Designing a nanobody against a ROK family protein

The target is a ROK family protein from Candidatus Minimicrobia.

Target sequence: MIITVDTGGTKTLVASFDEEKNPKHIIKFPTPKNVNQYIQRVADQIHLIANDKPIDAISVALPGVVKDGVAVWCQNFGWNNQPIRELFSEHFPIATNIYRQ

Starting nanobody, numbered sequentially along the chain: EVQLQESGGGLVQAGGSLRLSCAASGRTSSTKAMGWFRQAPGKEREFVAEIILSGGRTYYADSVKGRFTISRDNAKNTVYLQMNSLKPEDTAVYYCAALAGSDELEWYWGQGTQVTVSS

The predicted pose of the binder on its target:
């Protein structure tokens, strides 16, 4: 399955898609402003939605400036140089794709 | 398949308290998380609270932190929302939700219970 995370300034959306890219499950929740709380909240939702099934890809969209898996600057949250891909690697064996929205 | 039935809604004065209950029935052994959402007239349904059943981790909307508490009893088939220090802005239909399934997880929703907070 493919997991997408759309991180907004106030709300975060986590969605799953099947192999044919049809949407399956969607949840929205308030965006945690602390980076460690954000990682834990998003990781919890991904683990729940995956239900021990293989995850083929995880894509995370962040507001602000992102480079090589690092949130260089997310003004909405006060994040500077946060290693988002590395933090997610503690929860998932596959590399996460980190994007600017 | 999981069925959810909310109860405990009603009319209460500002500053008061209510306790919502959500009883789950059907194939409840596959439930992974339960939560509460609410919808006020003319607004979209919004997240209120969630409990992750393994480990008991809880999450809250900022607007209810410190006032609302989600909990689950030892029977694991019922969750509660303790709502303290209620405000007129809390007026909404409150929906119980469950993420459940053995193969693919599905969101199941209750029919909702009305909470009205008068000034």
């Amino acid at each position: 399955m493919i997991i997408t995370v759309d991180t907004g300034g106030t709300k975060t959306l986590v969605a799953s898609f099947d192999e044919e890219k049809n949407p399956k499950h969607i949840i929205k929740f308030p965006t945690p402003k602390n980076v460690n709380q954000y990682i834990q909240r998003v990781a919890d939702q991904i683990h729940l939605i995956a239900n021990d099934k293989p995850i083929d890809a995880i894509s995370v969209a962040l507001p602000g400036v992102v480079k090589d898996g690092v949130a260089v600057w997310c003004q909405n949250f006060g994040w500077n140089n946060q290693p988002i891909r590395e933090l997610f690697s503690e929860h998932f064996p596959i590399a996460t794709n980190i994007y600017r929205q | 398949e999981v069925q959810l039935q909310e109860s405990g809604g009603g009319l209460v004065q500002a500053g008061g308290s209510l306790r919502l209950s959500c009883a789950a029935s059907g194939r409840t052994s596959s439930t992974k998380a339960m939560g509460w959402f609410r919808q006020a007239p003319g607004k979209e349904r919004e997240f209120v609270a969630e409990i992750i059943l393994s480990g008991g981790r809880t999450y809250y909307a900022d607007s209810v932190k410190g006032r609302f508490t989600i909990s689950r009893d030892n029977a694991k088939n019922t969750v509660y929302l303790q709502m303290n220090s209620l405000k007129p802005e809390d007026t909404a239909v409150y929906y119980c939700a469950a993420l459940a399934g053995s193969d693919e997880l599905e969101w199941y929703w209750g029919q909702g219970t009305q909470v009205t907070v008068s000034s």

All structures and binding changes here are computed predictions rather than measurements.

Q: Binder A33 in CDR1 rests against target L48, while binder R57 in CDR2 touches target Q40 and forms a salt bridge with D44. Would A33M with R57H help or hurt the predicted interaction?

A: Help, and this variant becomes the working design. M33 still meets L48, and H57 hydrogen-bonds to Q40 and D44. Elsewhere, binder K32 gains links to target N51 and D52, while binder L99 and W107 lose contacts. Either mutation could be responsible.

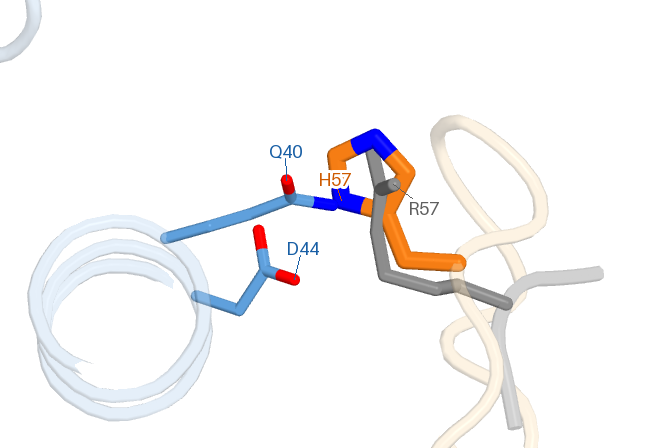
R57H beside target Q40 and D44, with the old side chain gray, the new one orange and target residues blue. Dashes in these pictures mark polar contacts in a single prediction; the description keeps to bonds found in a majority of the models.

Q: In CDR3, the backbone of binder G101 hydrogen-bonds to target N51, and binder L105 lies against target I49 and N51. Does G101H with L105R make a weaker binder?

A: Yes, it is predicted to be far weaker, and the pair is dropped. No reliable binding arrangement emerges, so crowding near N51 or a charge against nonpolar I49 are only possible causes.

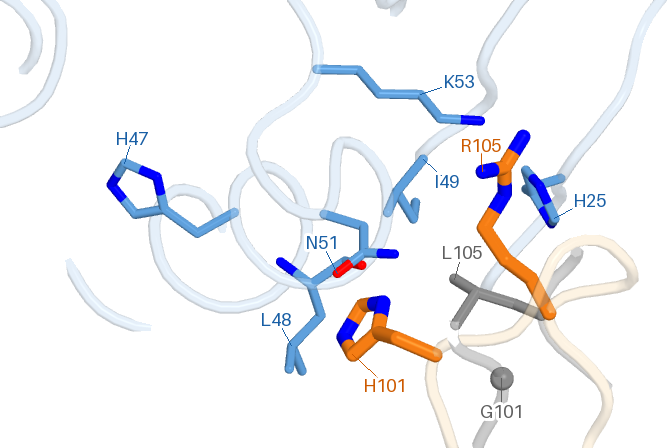
G101H and L105R near target L48, I49 and N51.

Q: Binder K32 hydrogen-bonds to target N51 and pairs with D52, while binder M33 touches target L48. How does the variant with K32H and M33L stack up against the working design?

A: Far behind in predicted binding, so it is discarded. Its placement is uncertain. Mostly neutral histidine may be a poor partner for D52, but its effect is not separated from that of M33L.

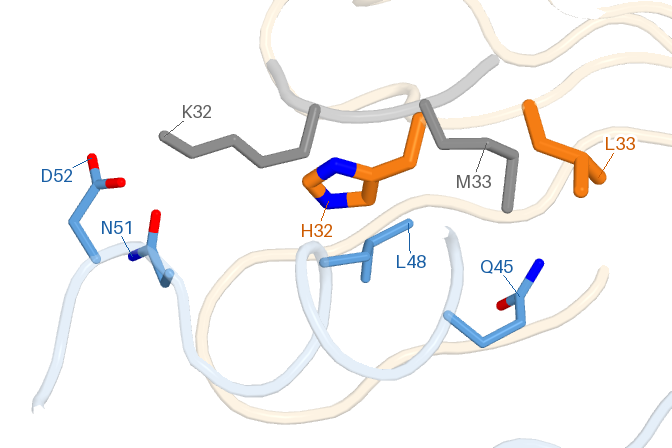
K32H and M33L near target L48, N51 and D52.

Q: In CDR2, binder I52 touches target D44 and L48, and binder Y59 lies along target R41 and D44, hydrogen-bonding to D44 and the backbone of Q40 and R41. Does I52N with Y59W leave binding intact?

A: No, predicted binding is severely impaired, and neither is kept. The complex is too uncertain to show contacts, though losing a nonpolar side chain and the tyrosine hydroxyl could loosen the hold on this target helix.

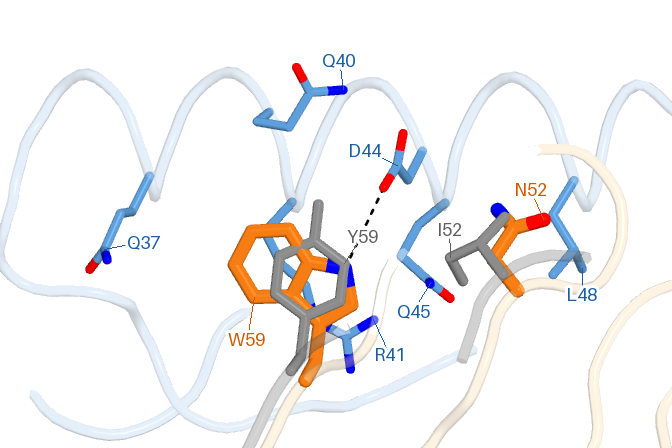
I52N and Y59W near target Q40, R41, D44 and L48.

Q: Binder K32 holds target N51 and D52, and binder Y59 holds target Q40, R41 and D44. With K32H and Y59D, does the binder become less sticky?

A: Yes, much less sticky in the prediction, with no dependable fit, and the working design stands. Aspartate removes the aromatic ring and might repel D44, although K32H could also explain the loss.

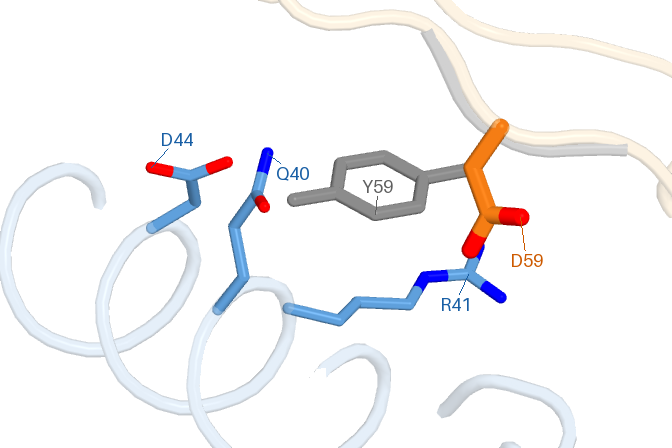
Y59D laid onto the earlier design's pose, near target Q40, R41 and D44.

Q: Binder S54 in CDR2 has no lasting contact, while binder D103 in CDR3 makes a salt bridge and a backbone hydrogen bond with target K53. Would S54R with D103P help or hurt the predicted interaction?

A: Help, and both join the working design. R54 lies against target H47, and the P103 backbone bonds to target N51 and K53, although the salt bridge goes. Binder L99 regains target L48 as binder I52 leaves it. Arginine's reach and a loop stiffened by proline may each contribute.

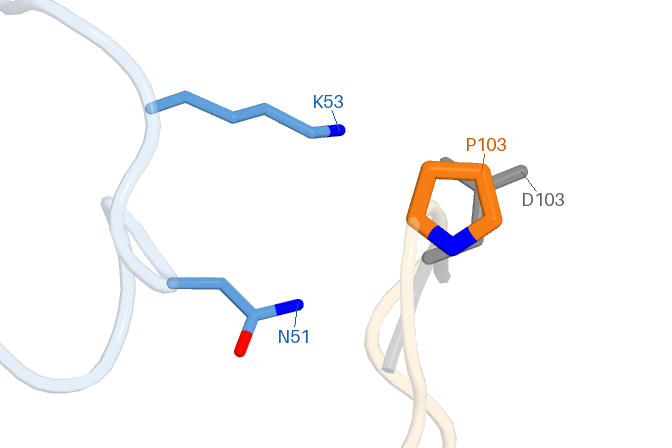
D103P beside target N51 and K53.

Q: Binder L99 in CDR3 nestles against target I27 and L48. Does L99F make a weaker binder?

A: Yes, it is modelled as weaker, so leucine stays. F99 keeps both contacts and adds target H25, but other contacts shift. Despite some gains, binder K32 loses its salt bridge to target D52, and binder G101 its bond to target N51. The ring may be too bulky to leave its neighbors in place.

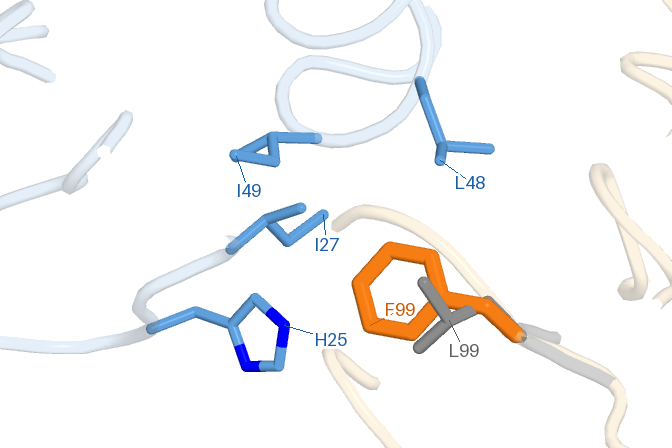
L99F among target H25, I27, L48 and I49.

Q: Binder S102 in CDR3 only grazes target N51. How does the S102R variant compare with the working design?

A: Roughly level in predicted binding, and it is not adopted. R102 forms a salt bridge with target D52, perhaps too exposed to water to add much.

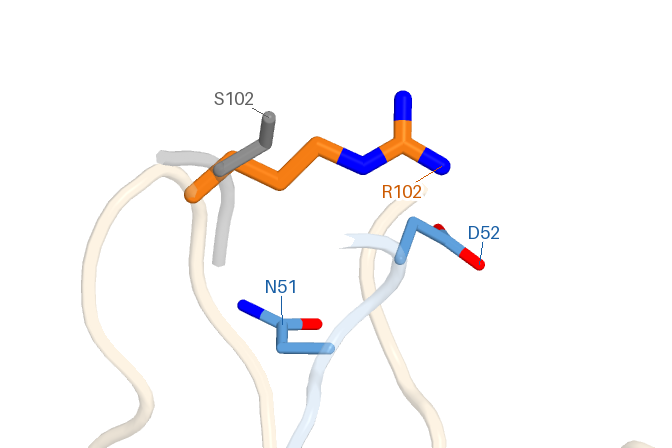
S102R beside target N51 and D52.

Q: Binder I52 touches target D44, while binder Y59 lies against target R41 and hydrogen-bonds to D44. Does I52T with Y59F leave binding intact?

A: No, computed binding falls sharply, and the pair is set aside. No trustworthy structure results. Both mutations are modest, which suggests that the tyrosine hydroxyl, the isoleucine's nonpolar bulk or both matter.

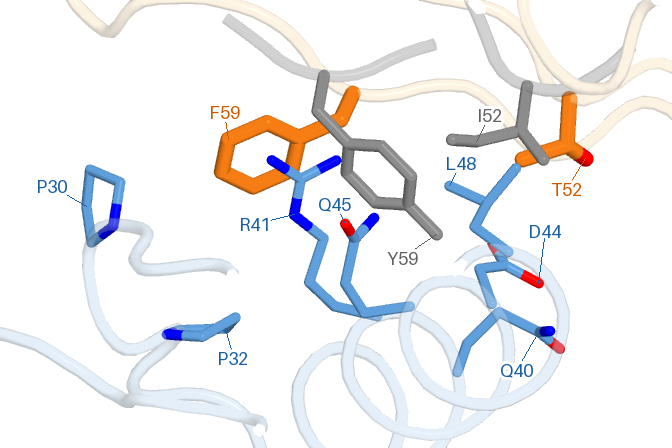
I52T and Y59F near target Q40, R41, D44 and L48.

Q: Binder S102 brushes target N51, and binder L105 rests against the same residue. With S102F and L105Y, does the binder become less sticky?

A: Yes, it is expected to be far less sticky, and neither is retained. The binder finds no convincing position, possibly because the rings crowd this target loop.

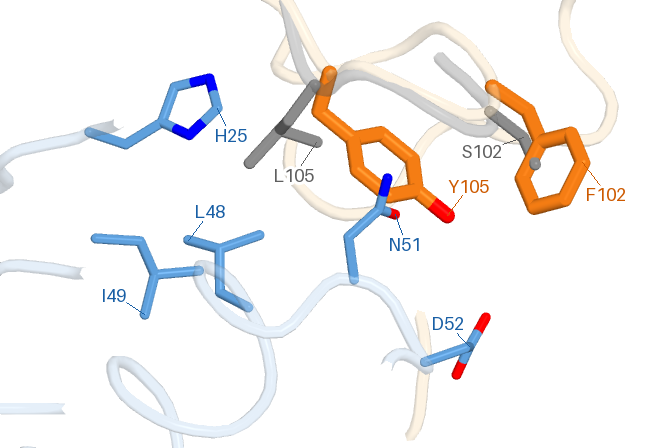
S102F and L105Y laid onto the earlier design's pose, near target I49, N51 and D52.

Q: Binder G101 and L105 both meet target N51, the glycine through its backbone. Would G101L with L105Y help or hurt the predicted interaction?

A: Hurt, badly, so the working design is unchanged. There are no reliable contacts to read. The loop may need glycine's flexibility, or tyrosine may not fit at position 105.

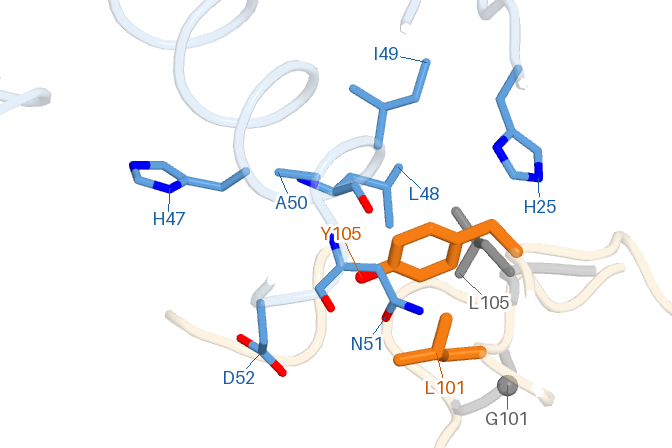
G101L and L105Y laid onto the earlier design's pose, near target L48, I49 and N51.

Q: Binder L99 still touches target I27 and L48. Does L99I make a weaker binder?

A: No, a stronger one by prediction, and L99I enters the working design. I99 keeps L48 and gives up I27, while binder L105 now reaches L48 too. Given the phenylalanine result, shape seems to matter more here than added bulk.

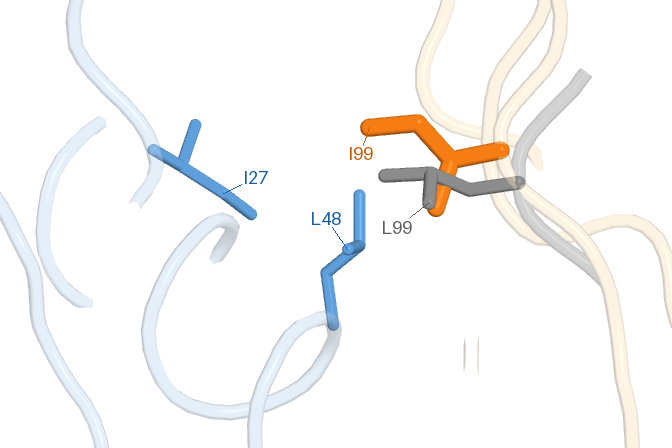
L99I beside target I27 and L48.

Q: Binder L105 now sits against target L48, I49 and N51. How does the L105N variant stack up against the working design?

A: Far behind in modelled binding, so leucine remains. N105 touches target H25 and hydrogen-bonds to N51 and the L48 backbone, but binder K32 loses its salt bridge and binder F47 leaves target P30 and R41. Polar bonds apparently cannot replace the nonpolar packing.

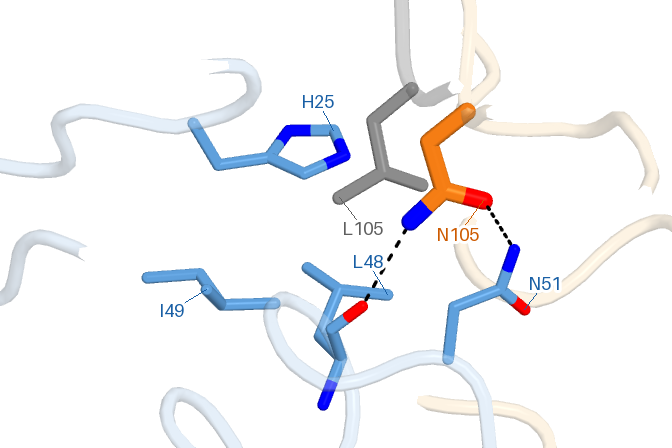
L105N among target H25, L48, I49 and N51.

Q: Binder R54 leans on target H47. Does R54H leave binding intact?

A: No, it impairs predicted binding, and arginine is kept. H54 makes no persistent contact, probably because it is too short to reach H47.

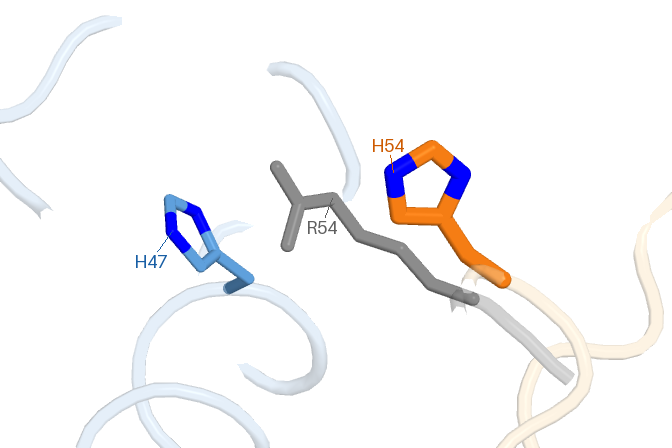
R54H near target H47.

Q: Binder K32 touches target L48 and N51 and pairs with D52, while binder E50 in CDR2 pairs with target R41 and hydrogen-bonds to Q45. With K32S and E50Q, does the binder become less sticky?

A: Yes, far less sticky as computed, and both are rejected. The docking is uncertain, but each mutation removes a charge used in a salt bridge, a plausible cause.

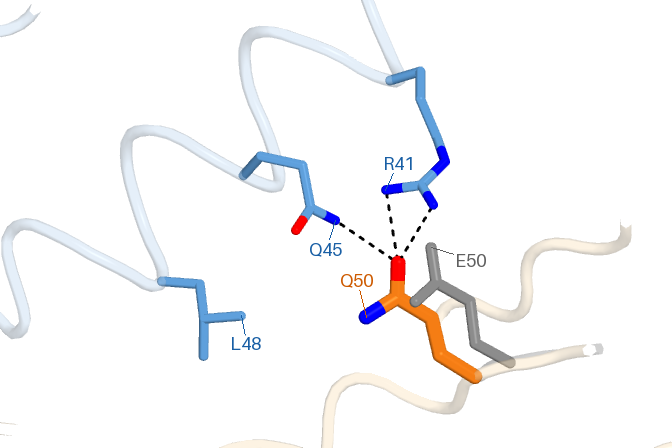
E50Q near target R41, Q45 and L48.

Q: Binder E50 engages target R41 and Q45. Would E50Y alone help or hurt the predicted interaction?

A: Hurt, greatly, so glutamate stays. No clear binding mode remains. This single mutation suggests that the site needs glutamate's negative charge, its smaller size or both.

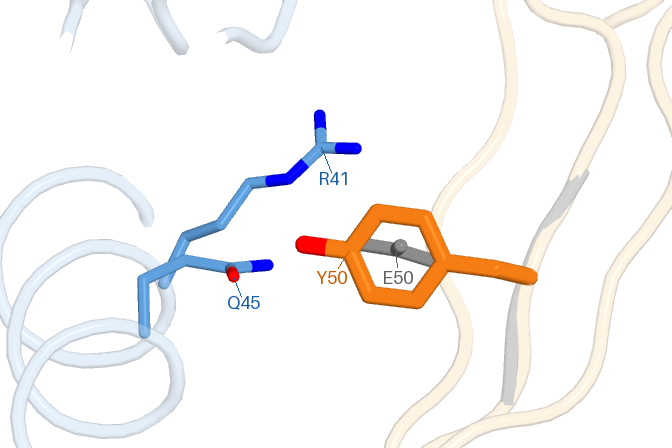
E50Y laid onto the earlier design's pose, near target R41 and Q45.

Q: With I99 in place, binder S102 still only skims target N51. Does S102R now make a weaker binder?

A: No, predicted binding is essentially unchanged, and serine stays. R102 again pairs with target D52 without evident benefit.

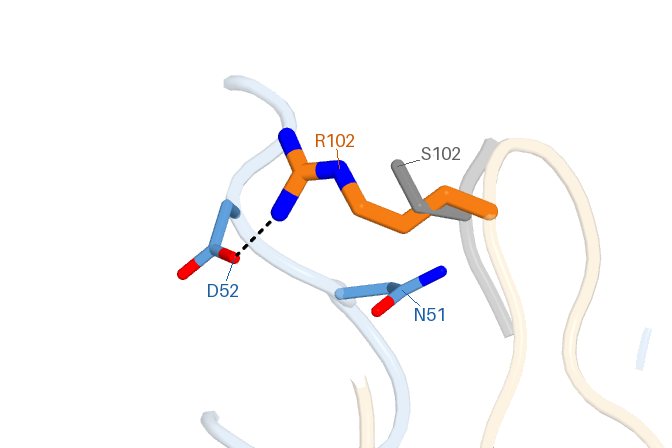
S102R next to target N51 and D52.

Q: Binder H57 touches target Q40 and hydrogen-bonds to D44, while binder S102 scarcely meets target N51. How does the variant with H57R and S102L compare with the working design?

A: Behind it in predicted binding, so it is not kept. R57 restores the salt bridge to D44, and L102 finds no steady partner. Hydrogen bonds from binder Y59 to target Q40 and from binder G101 to target N51 disappear, which may explain the decline, though neither mutation can be singled out.

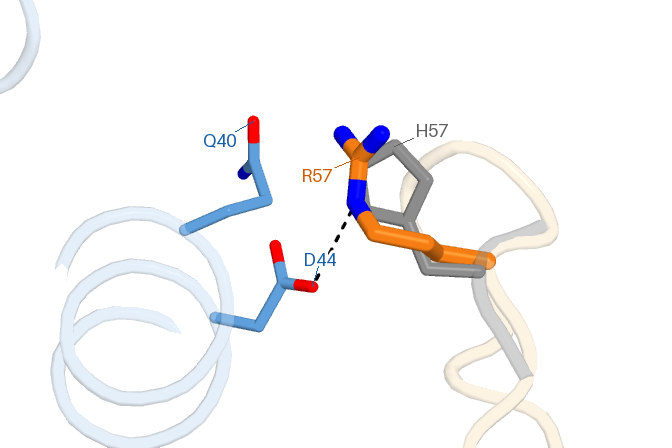
H57R beside target Q40 and D44.

The best design carries A33M, S54R, R57H, L99I and D103P. It has a confidently modelled interface and is predicted to bind far better than the starting nanobody.

Final sequence: EVQLQESGGGLVQAGGSLRLSCAASGRTSSTKMMGWFRQAPGKEREFVAEIILRGGHTYYADSVKGRFTISRDNAKNTVYLQMNSLKPEDTAVYYCAAIAGSPELEWYWGQGTQVTVSS

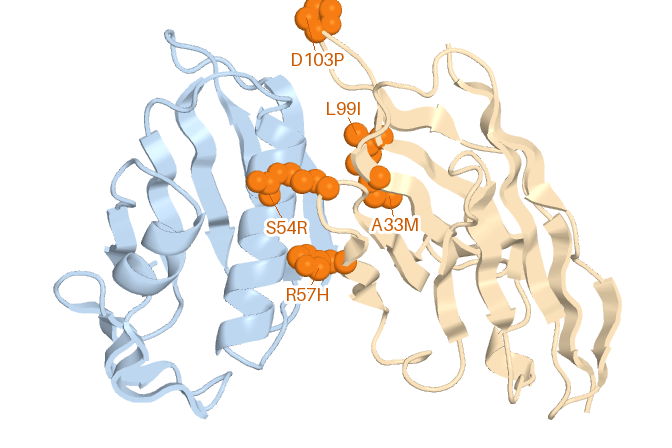
The final complex, with the target pale blue, the binder pale orange and side chains that differ from the start as orange spheres.

Along the target helix, the predictions favor acidic binder E50 facing target R41 and Q45, with nonpolar I52 and hydrogen-bonding H57 and Y59 from the binder gathered around target D44. The long side chain of binder R54 reaches target H47, and framework F47 of the binder covers target P30 and R41. Around target L48, they favor nonpolar, nonaromatic side chains: binder M33, I99 and L105.

At the target loop from N51 to K53, they favor positive binder K32 and backbone hydrogen bonds from binder G101 and P103, with acidic binder E104 pairing with target K24 and K53. Single mutations support the choices at binder positions 50, 54, 99 and 105; the rest depend on paired mutations or modelled contacts alone.

The predictions disfavor aromatic bulk at binder positions 50 and 99, histidine at 54 and asparagine at 105. Every pair that alters binder K32, I52, Y59 or G101 also fares poorly. An added contact is not enough in itself: a salt bridge from binder position 102 brings no predicted gain.